A nanobody against a cupin 2 barrel domain protein

The site on this cupin 2 barrel domain protein posed a mixed chemical problem. A glycine-rich loop offered mostly backbone to hold, while nearby strands presented hydrophobic surface bordered by acidic and basic side chains. A binder had to cover the greasy parts while compensating any polar groups it took out of water. All structures and binding changes described here were predicted by a computational model, and none was observed in an experiment.

Target sequence: MSYTKANYEDVDAVGGGLHFLRDELDCVELGFSVLEADPDWSGKPHDHAEQGHEEVYYLVSGEATLVVEDKELDLEPGDAVRVSPEDTRELRNGPEESTFVIAGAP

Starting nanobody, numbered sequentially like the target: QVQLQESGGGLVQAGGSLRLSCAASGSPISLYIVTWYRQAPGKQREWVATMWEDGSTEYASSVEGRFTLSRDNAKNTVYLQMNSLKPEDTAVYYCNLTYDFRMYWGQGTQVTVSS

A model of the two together, with the target as the first chain:
């Protein structure tokens, strides 16, 4: 039996809010991250065409808009969005703090 | 695999400046999110600044306006220019490279600001 447990609050955040858990969990096949986005924070537009990752954005709390190839998707807690590697995405947080889970593979 | 080396730390008087370097080898630094952290004695490590892959930057409020990130792709290096240094900036500064959900750490460089 092999398992690894970690808490994202023990991981140093990138950009002040983005916690990468892949190394902390010793994941081989998965990327897994927690994002705590400040009010009105916006991420940069980007894709993962080079890496080939399929990603899912899951909103835990707060409110935000995920822009995928110019299509604006308004999110509320419980929403999940799968984004293909080649598609450009940009996260735009709402007026309150939001928490996302972001998973990707390979 | 990417490897990184920090440099540029030292002793400086309050009000002075230092430039830290985070040099990468084995992979182009432009592929990475580059983050600086610092840890003062007896304190938790804290976020200082991040340069995203596209070169855009974000800073902790305690350093904004005084610290500036820049990137030189020809030298495969990200710099942290630290101006108007205060004794509170005394810490070991760590560079981190992030790619593909993985984080790569340097060993740290000491910055000491005397009053």
């Amino acid at each position: 039996m092999s398992y690894t447990k970690a808490n994202y609050e023990d991981v140093d955040a990138v950009g002040g809010g983005l916690h990468f858990l892949r190394d902390e969990l010793d994941c081989v096949e998965l990327g897994f991250s927690v994002l705590e986005a400040d009010p009105d924070w916006s991420g940069k537009p980007h894709d993962h065409a080079e890496q080939g990752h399929e990603e899912v954005y899951y909103l835990v709390s707060g409110e935000a808009t995920l822009v995928v190839e110019d299509k604006e998707l308004d999110l509320e807690p419980g929403d999940a969005v799968r984004v293909s590697p080649e598609d450009t995405r940009e996260l735009r947080n709402g007026p309150e703090e939001s928490t996302f889970v972001i998973a990707g593979a390979p | 695999q990417v490897q990184l080396q920090e440099s540029g730390g030292g002793l400086v008087q309050a009000g002075g400046s230092l430039r830290l370097s985070c040099a990468a080898s084995g992979s182009p630094i432009s592929l990475y999110i580059v983050t600086w952290y610092r840890q003062a004695p007896g304190k938790q490590r804290e976020w200082v600044a991040t340069m995203w892959e596209d070169g855009s930057t974000e800073y902790a409020s305690s350093v904004e306006g005084r610290f500036t990130l820049s990137r030189d792709n020809a030298k495969n290096t990200v710099y942290l220019q630290m101006n108007s240094l205060k004794p509170e900036d005394t810490a070991v500064y760590y560079c981190n490279l992030t790619y593909d959900f993985r984080m790569y750490w340097g060993q740290g460089t000491q910055v000491t600001v005397s009053s």

At the start, the binder's framework residues Y37, R45, W47 and W105 met the target loop from D12 to G16. In CDR2, T50 and W52 lay against the same loop, and E58 reached the target's W41. CDR3 covered the target's F20, the helical residues R22 and D23, and the surface around H53. Each variant was made from the best design so far and compared with it.

Carrying R102N, the binder was probably much weaker than the starting design. In CDR3, R102 had packed against the target's R22 and D23 and formed a salt bridge with D23, despite lying near the positive charge of R22. The shorter, neutral asparagine hardly reached either residue, and the binder's D100 also lost its salt bridge and backbone hydrogen bond to R22. The arginine seemed to help hold this part of the loop against the helix.

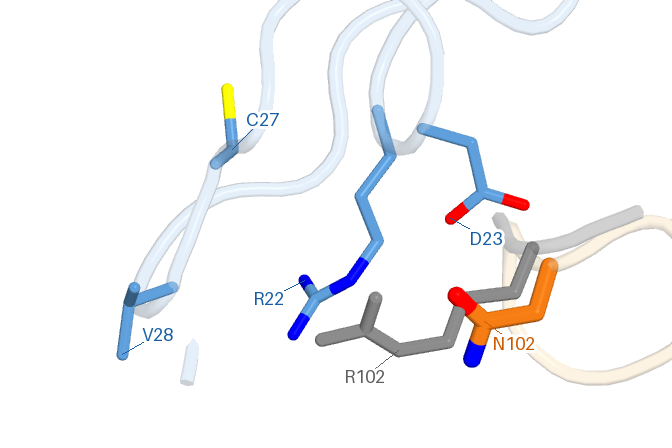
R102N near the target's R22 and D23, with the old side chain gray, the new one orange and target residues blue. Dashes in these pictures mark polar contacts in a single prediction; a bond that most other predictions lack is treated as absent in the text.

E58T+D100F likely made the binder looser. In CDR2, threonine gave up the hydrogen bond from E58 to the target's W41. In CDR3, phenylalanine kept the backbone hydrogen bond to the target's R22 and packed against H53, G104, A105 and P106, but sacrificed the aspartate's salt bridge to R22 and hydrogen bond to H53. The added packing apparently did not repay the polar losses, although the cost could not be assigned to either replacement.

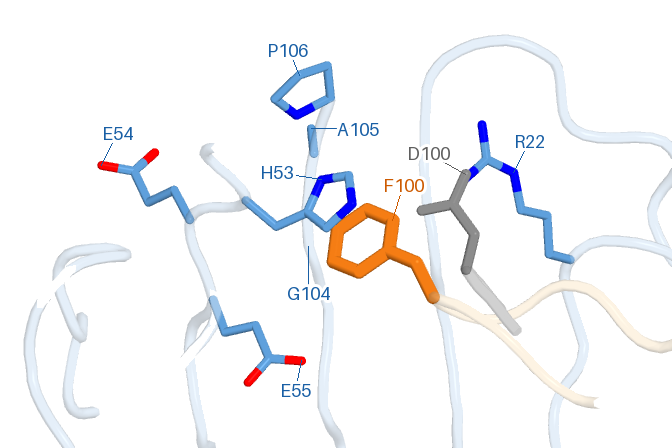
D100F among the target's R22, H53, G104, A105 and P106.

The variant with T50Y+T98L was predicted to fall far short of the best design so far. The binder's T50 had rested on the target's G15 and hydrogen-bonded to its backbone, while T98 in CDR3 had packed against F20. The model could not place this variant with confidence, so its new contacts were unknown. Crowding was plausible, since both side chains had grown.

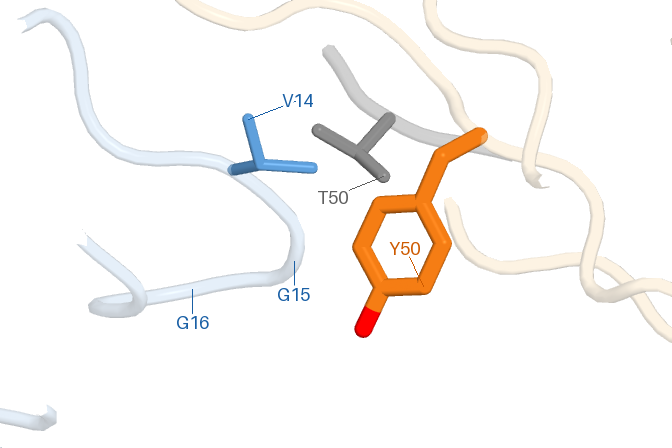
T50Y beside the target's V14, G15 and G16.

Given T98L alone, the model expected diminished binding. Leucine packed against the target's F20 as threonine had, so the contacts did not explain the decline; its longer shape may have fitted less well. The milder loss here suggested that T50Y had added to the damage in the preceding pair.

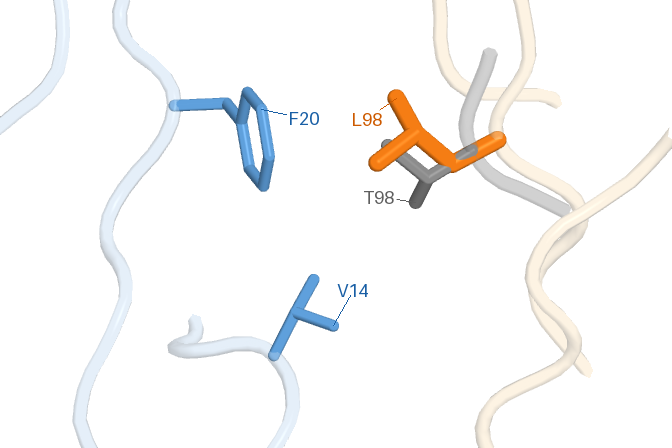
T98L with the target's V14 and F20.

R102Y was a large predicted loss for binding, and no reliable arrangement of the complex emerged. Tyrosine offered bulk, but could not reproduce the arginine's salt bridge to the target's D23. Together with the asparagine result, this suggested that the position favored a long, positively charged side chain.

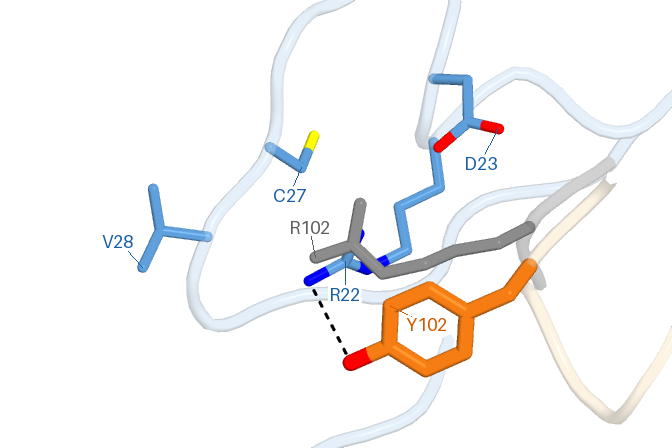
R102Y near the target's R22, D23, C27 and V28.

For binding to the target, D100E was predicted to be detrimental. Glutamate retained the backbone hydrogen bond to the target's R22 and packed against H53, but lost both the salt bridge to R22 and the hydrogen bond to H53. The charge was unchanged, so the extra methylene had probably carried the carboxylate out of position.

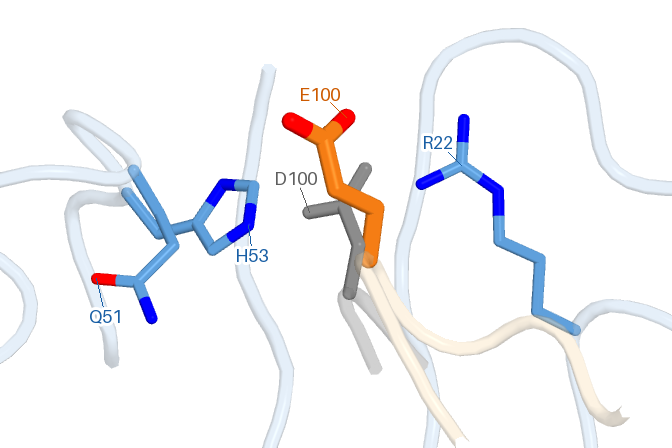
D100E with the target's R22, Q51 and H53.

With Y99V, the binder was probably stronger than the best design so far. This CDR3 tyrosine had packed against the target's Q51, whereas valine made no lasting contact with the target. Next door, the binder's D100 gained packing against H53 and lost its salt bridge to R22. These contacts did not readily explain the gain, though a smaller, beta-branched residue may have let the loop settle more comfortably. Y99V was carried forward.

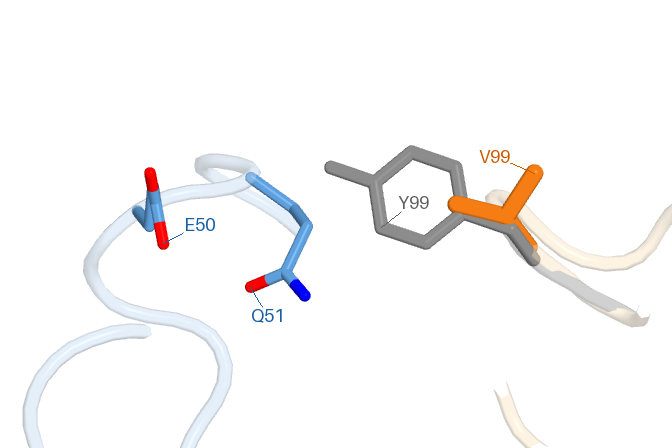
Y99V near the target's E50 and Q51.

F101L likely left the binder much looser. At the center of CDR3, F101 had packed against the target's F20, R22, G31, H53 and G104, in what amounted to a pocket. With leucine, the model found no convincing placement for the binder. Hydrophobicity alone seemed insufficient, perhaps because the pocket needed the breadth of a flat ring.

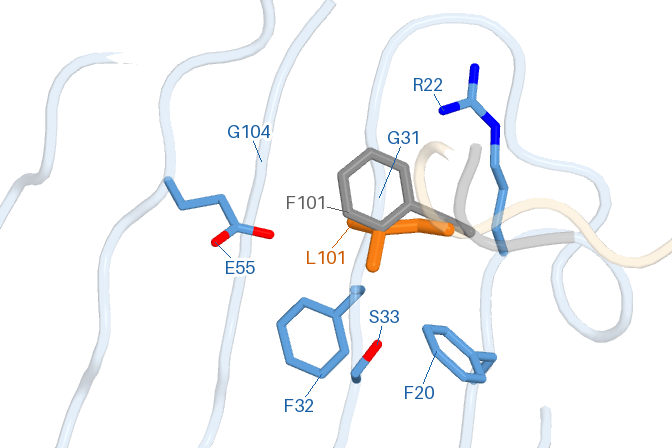
F101L among the target's F20, R22, G31 and G104.

Set against the best design so far, T35E was predicted to perform far worse. In CDR1, T35 had only grazed the target's V14. Glutamate packed against V14 and hydrogen-bonded to the G15 backbone, and elsewhere the binder's L31 reached Q51 and its E58 formed a salt bridge with K44. However, the binder's Y37 lost its packing on D12 and A13, and W47 lost its packing on G15. The longer, charged side chain may have pushed the target loop off the framework.

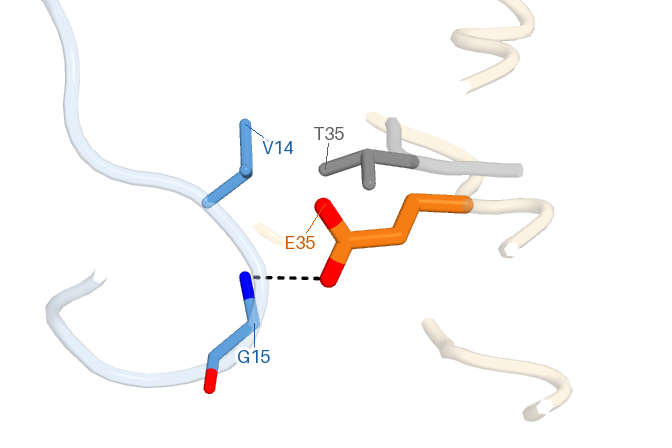
T35E beside the target's V14 and G15.

Given F101W, the model expected improved binding. Tryptophan preserved the phenylalanine's packing, extended it to the target's A105 and P106, and added a hydrogen bond to E55. The indole probably suited this pocket because it combined a broad nonpolar face with an NH that could donate to the carboxylate. F101W joined Y99V in the best design so far.

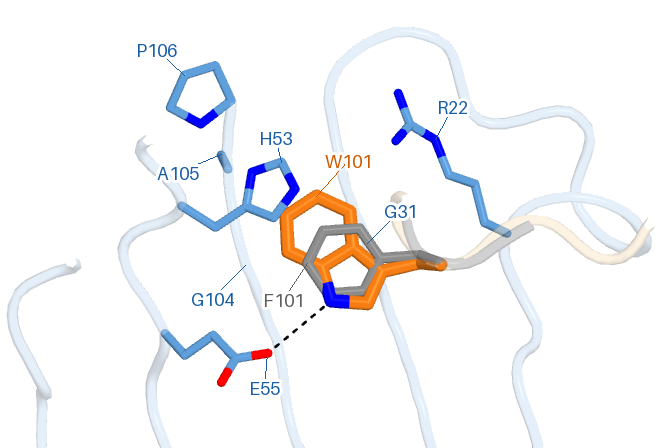
F101W among the target's H53, E55, G104, A105 and P106.

D100A amounted to a large loss in predicted binding. The aspartate had hydrogen-bonded to the target's H53, packed against it, and made a backbone hydrogen bond to R22; alanine scarcely contacted either residue. The binder's W101 also lost its hydrogen bond to E55 and its packing on A105 and P106. This suggested that D100 helped position the neighboring ring as well as making contacts of its own.

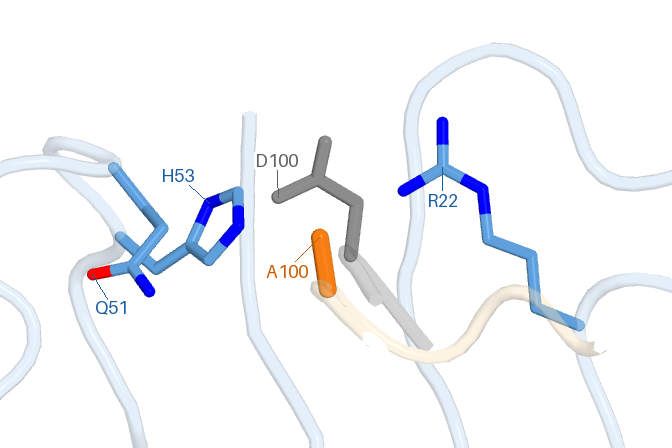
D100A with the target's R22, Q51 and H53.

For binding, W52F+D100E was computed to be strongly detrimental. The binder's W52 had spanned the target's V14, G15, L18 and K44, and D100 had engaged R22 and H53. The variant's position on the target was too uncertain to read new contacts. Phenylalanine offered less surface than tryptophan, but D100E had already been unfavorable in an earlier design, so the share due to W52F remained unknown.

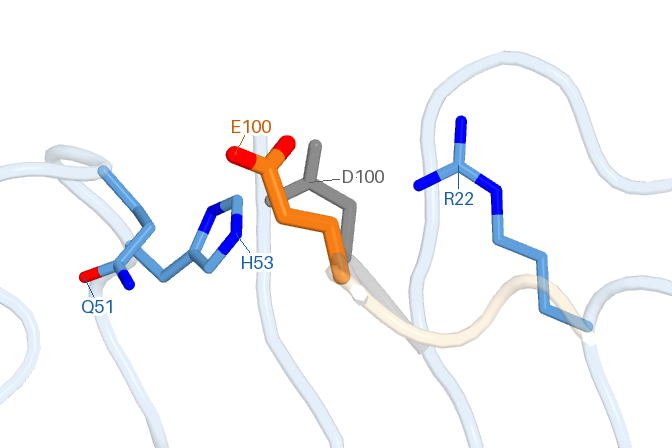
D100E near the target's R22, Q51 and H53.

Carrying E58Y, the binder was probably far weaker than the best design so far. Tyrosine packed against the target's K44 in place of the glutamate's hydrogen bond to W41, and the binder's W52 lost contact with G15. A carboxylate is a good acceptor for an indole NH, and the new packing seemed a poor exchange. The earlier pair containing E58T had lost the same bond.

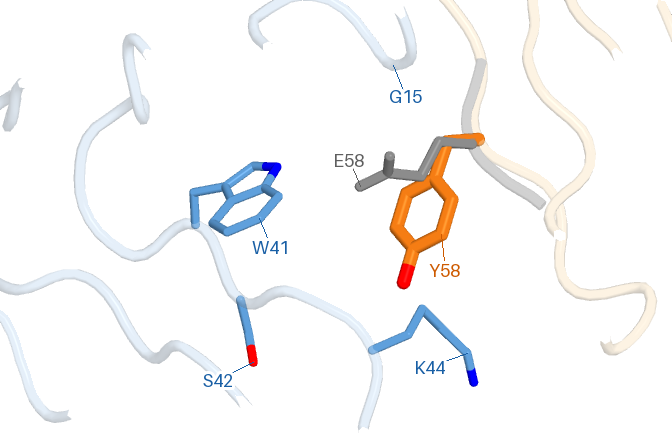
E58Y with the target's G15, W41 and K44.

W101H likely made the binder a much looser one. Histidine still packed against the target's F20, R22 and G31, reached I102, and hydrogen-bonded to S33 and E55, but it let go of H53, G104, A105 and P106. The binder's W52 also lost G15, and its R102 lost a hydrogen bond to the target's C27 backbone. Bonding to E55 was apparently not enough when the ring was small and polar.

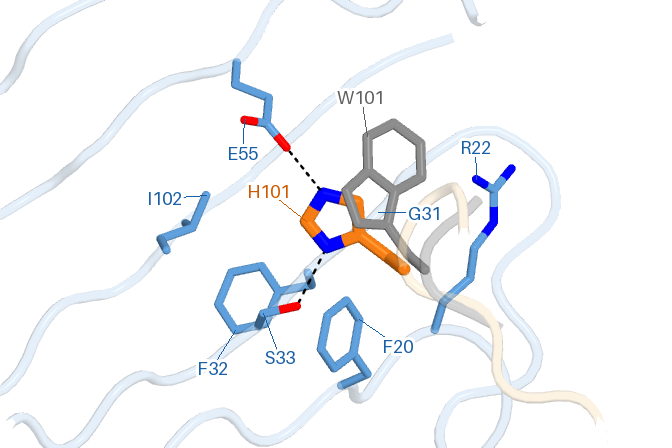
W101H among the target's F20, S33, E55 and I102.

In the comparison, D100T+W101M was predicted to underperform by a wide margin, and the model gave no dependable structure for the complex. The pair removed both the carboxylate facing the target's H53 and the ring occupying the pocket by F20. Flexible methionine might have filled that space poorly, as leucine seemed to, but the effects of the two replacements could not be separated.

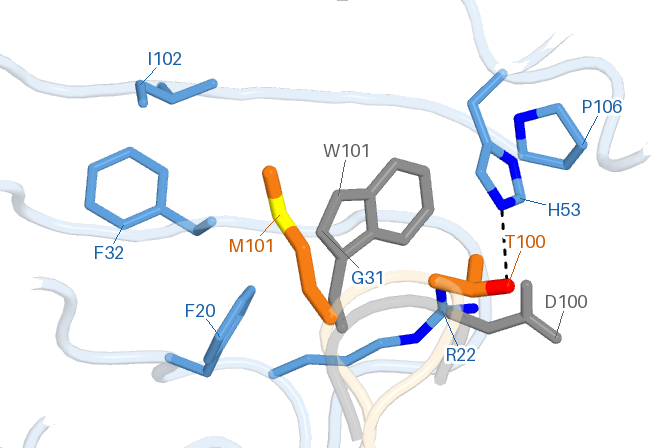
W101M+D100T near the target's F20, R22, H53 and P106.

Given R102K, the model anticipated reduced binding. Lysine kept the packing on the target's R22 and D23 and the salt bridge to D23, but lacked the arginine's hydrogen bond to the C27 backbone. The binder's W101 gained contact with L30. This loss was milder than those with asparagine or tyrosine in the starting design, suggesting that length and charge did part of the job and the guanidinium group added more.

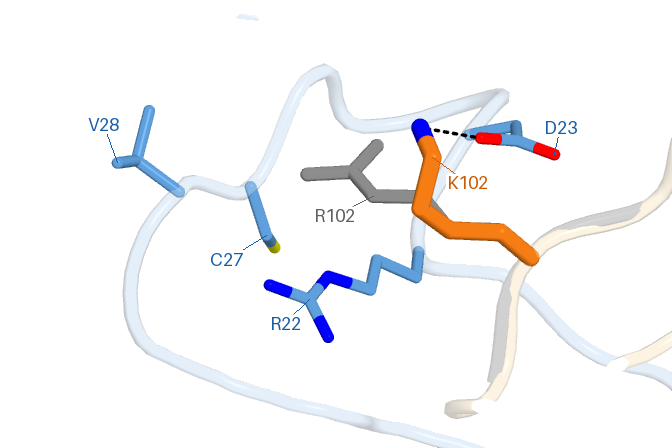
R102K with the target's R22, D23 and C27.

S56L was a loss for predicted binding. In CDR2, S56 had packed against the target's K44, whereas leucine found no stable contact, and the binder's W52 again lost its packing on G15. A small polar residue probably sat more easily beside this lysine than a bulky hydrophobic one did.

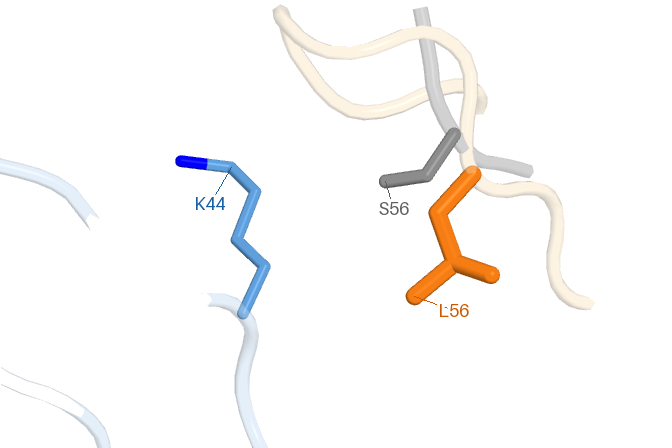
S56L beside the target's K44.

For binding to the target, T98V+W101Y was predicted to be beneficial. Valine, similar in shape to threonine but nonpolar, kept the packing on the target's F20. Tyrosine packed against F20, R22, G31, H53 and G104 and preserved the hydrogen bond to E55, while giving up A105 and P106. The binder's L31 gained packing on E50. Valine may have suited F20 better, or the phenol may have fitted the pocket more neatly, but neither replacement was tested alone. Both were kept.

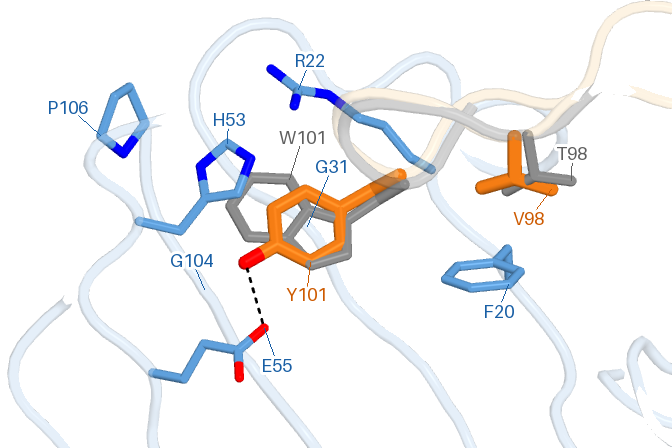
W101Y+T98V among the target's F20, R22, H53, E55 and G104.

The best design overall carried T98V+Y99V+F101Y relative to the start. It was predicted to bind far better than the starting nanobody, with a confidently modelled interface.

Final sequence: QVQLQESGGGLVQAGGSLRLSCAASGSPISLYIVTWYRQAPGKQREWVATMWEDGSTEYASSVEGRFTLSRDNAKNTVYLQMNSLKPEDTAVYYCNLVVDYRMYWGQGTQVTVSS

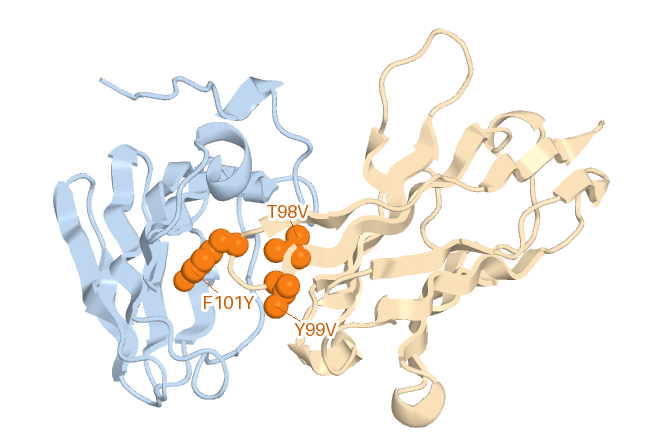
The whole final complex, with the target pale blue, the binder pale orange and side chains that differ from the start as orange spheres.

The predictions favored a binder with a large aromatic ring at position 101, filling the pocket by the target's F20, G31 and H53 and preferably donating a hydrogen bond to E55. Tryptophan and tyrosine met that description, while leucine and histidine fared badly. On either side, they favored aspartate at 100, bonded to the target's H53, and arginine at 102, against R22 and D23; even glutamate and lysine were poorer substitutes. Compact, beta-branched residues suited positions 98 and 99, with leucine disfavored at 98.

Along the target's D12 to G16 loop, the favored designs kept the binder's Y37, R45, W47 and W105, which were never varied, and T50 and W52, which were changed only in pairs. The predictions also favored glutamate at 58 for the target's W41, serine at 56 beside K44, and threonine at 35. The changes to avoid were added bulk or charge against the glycine-rich loop, and new packing bought at the cost of a well-placed hydrogen bond.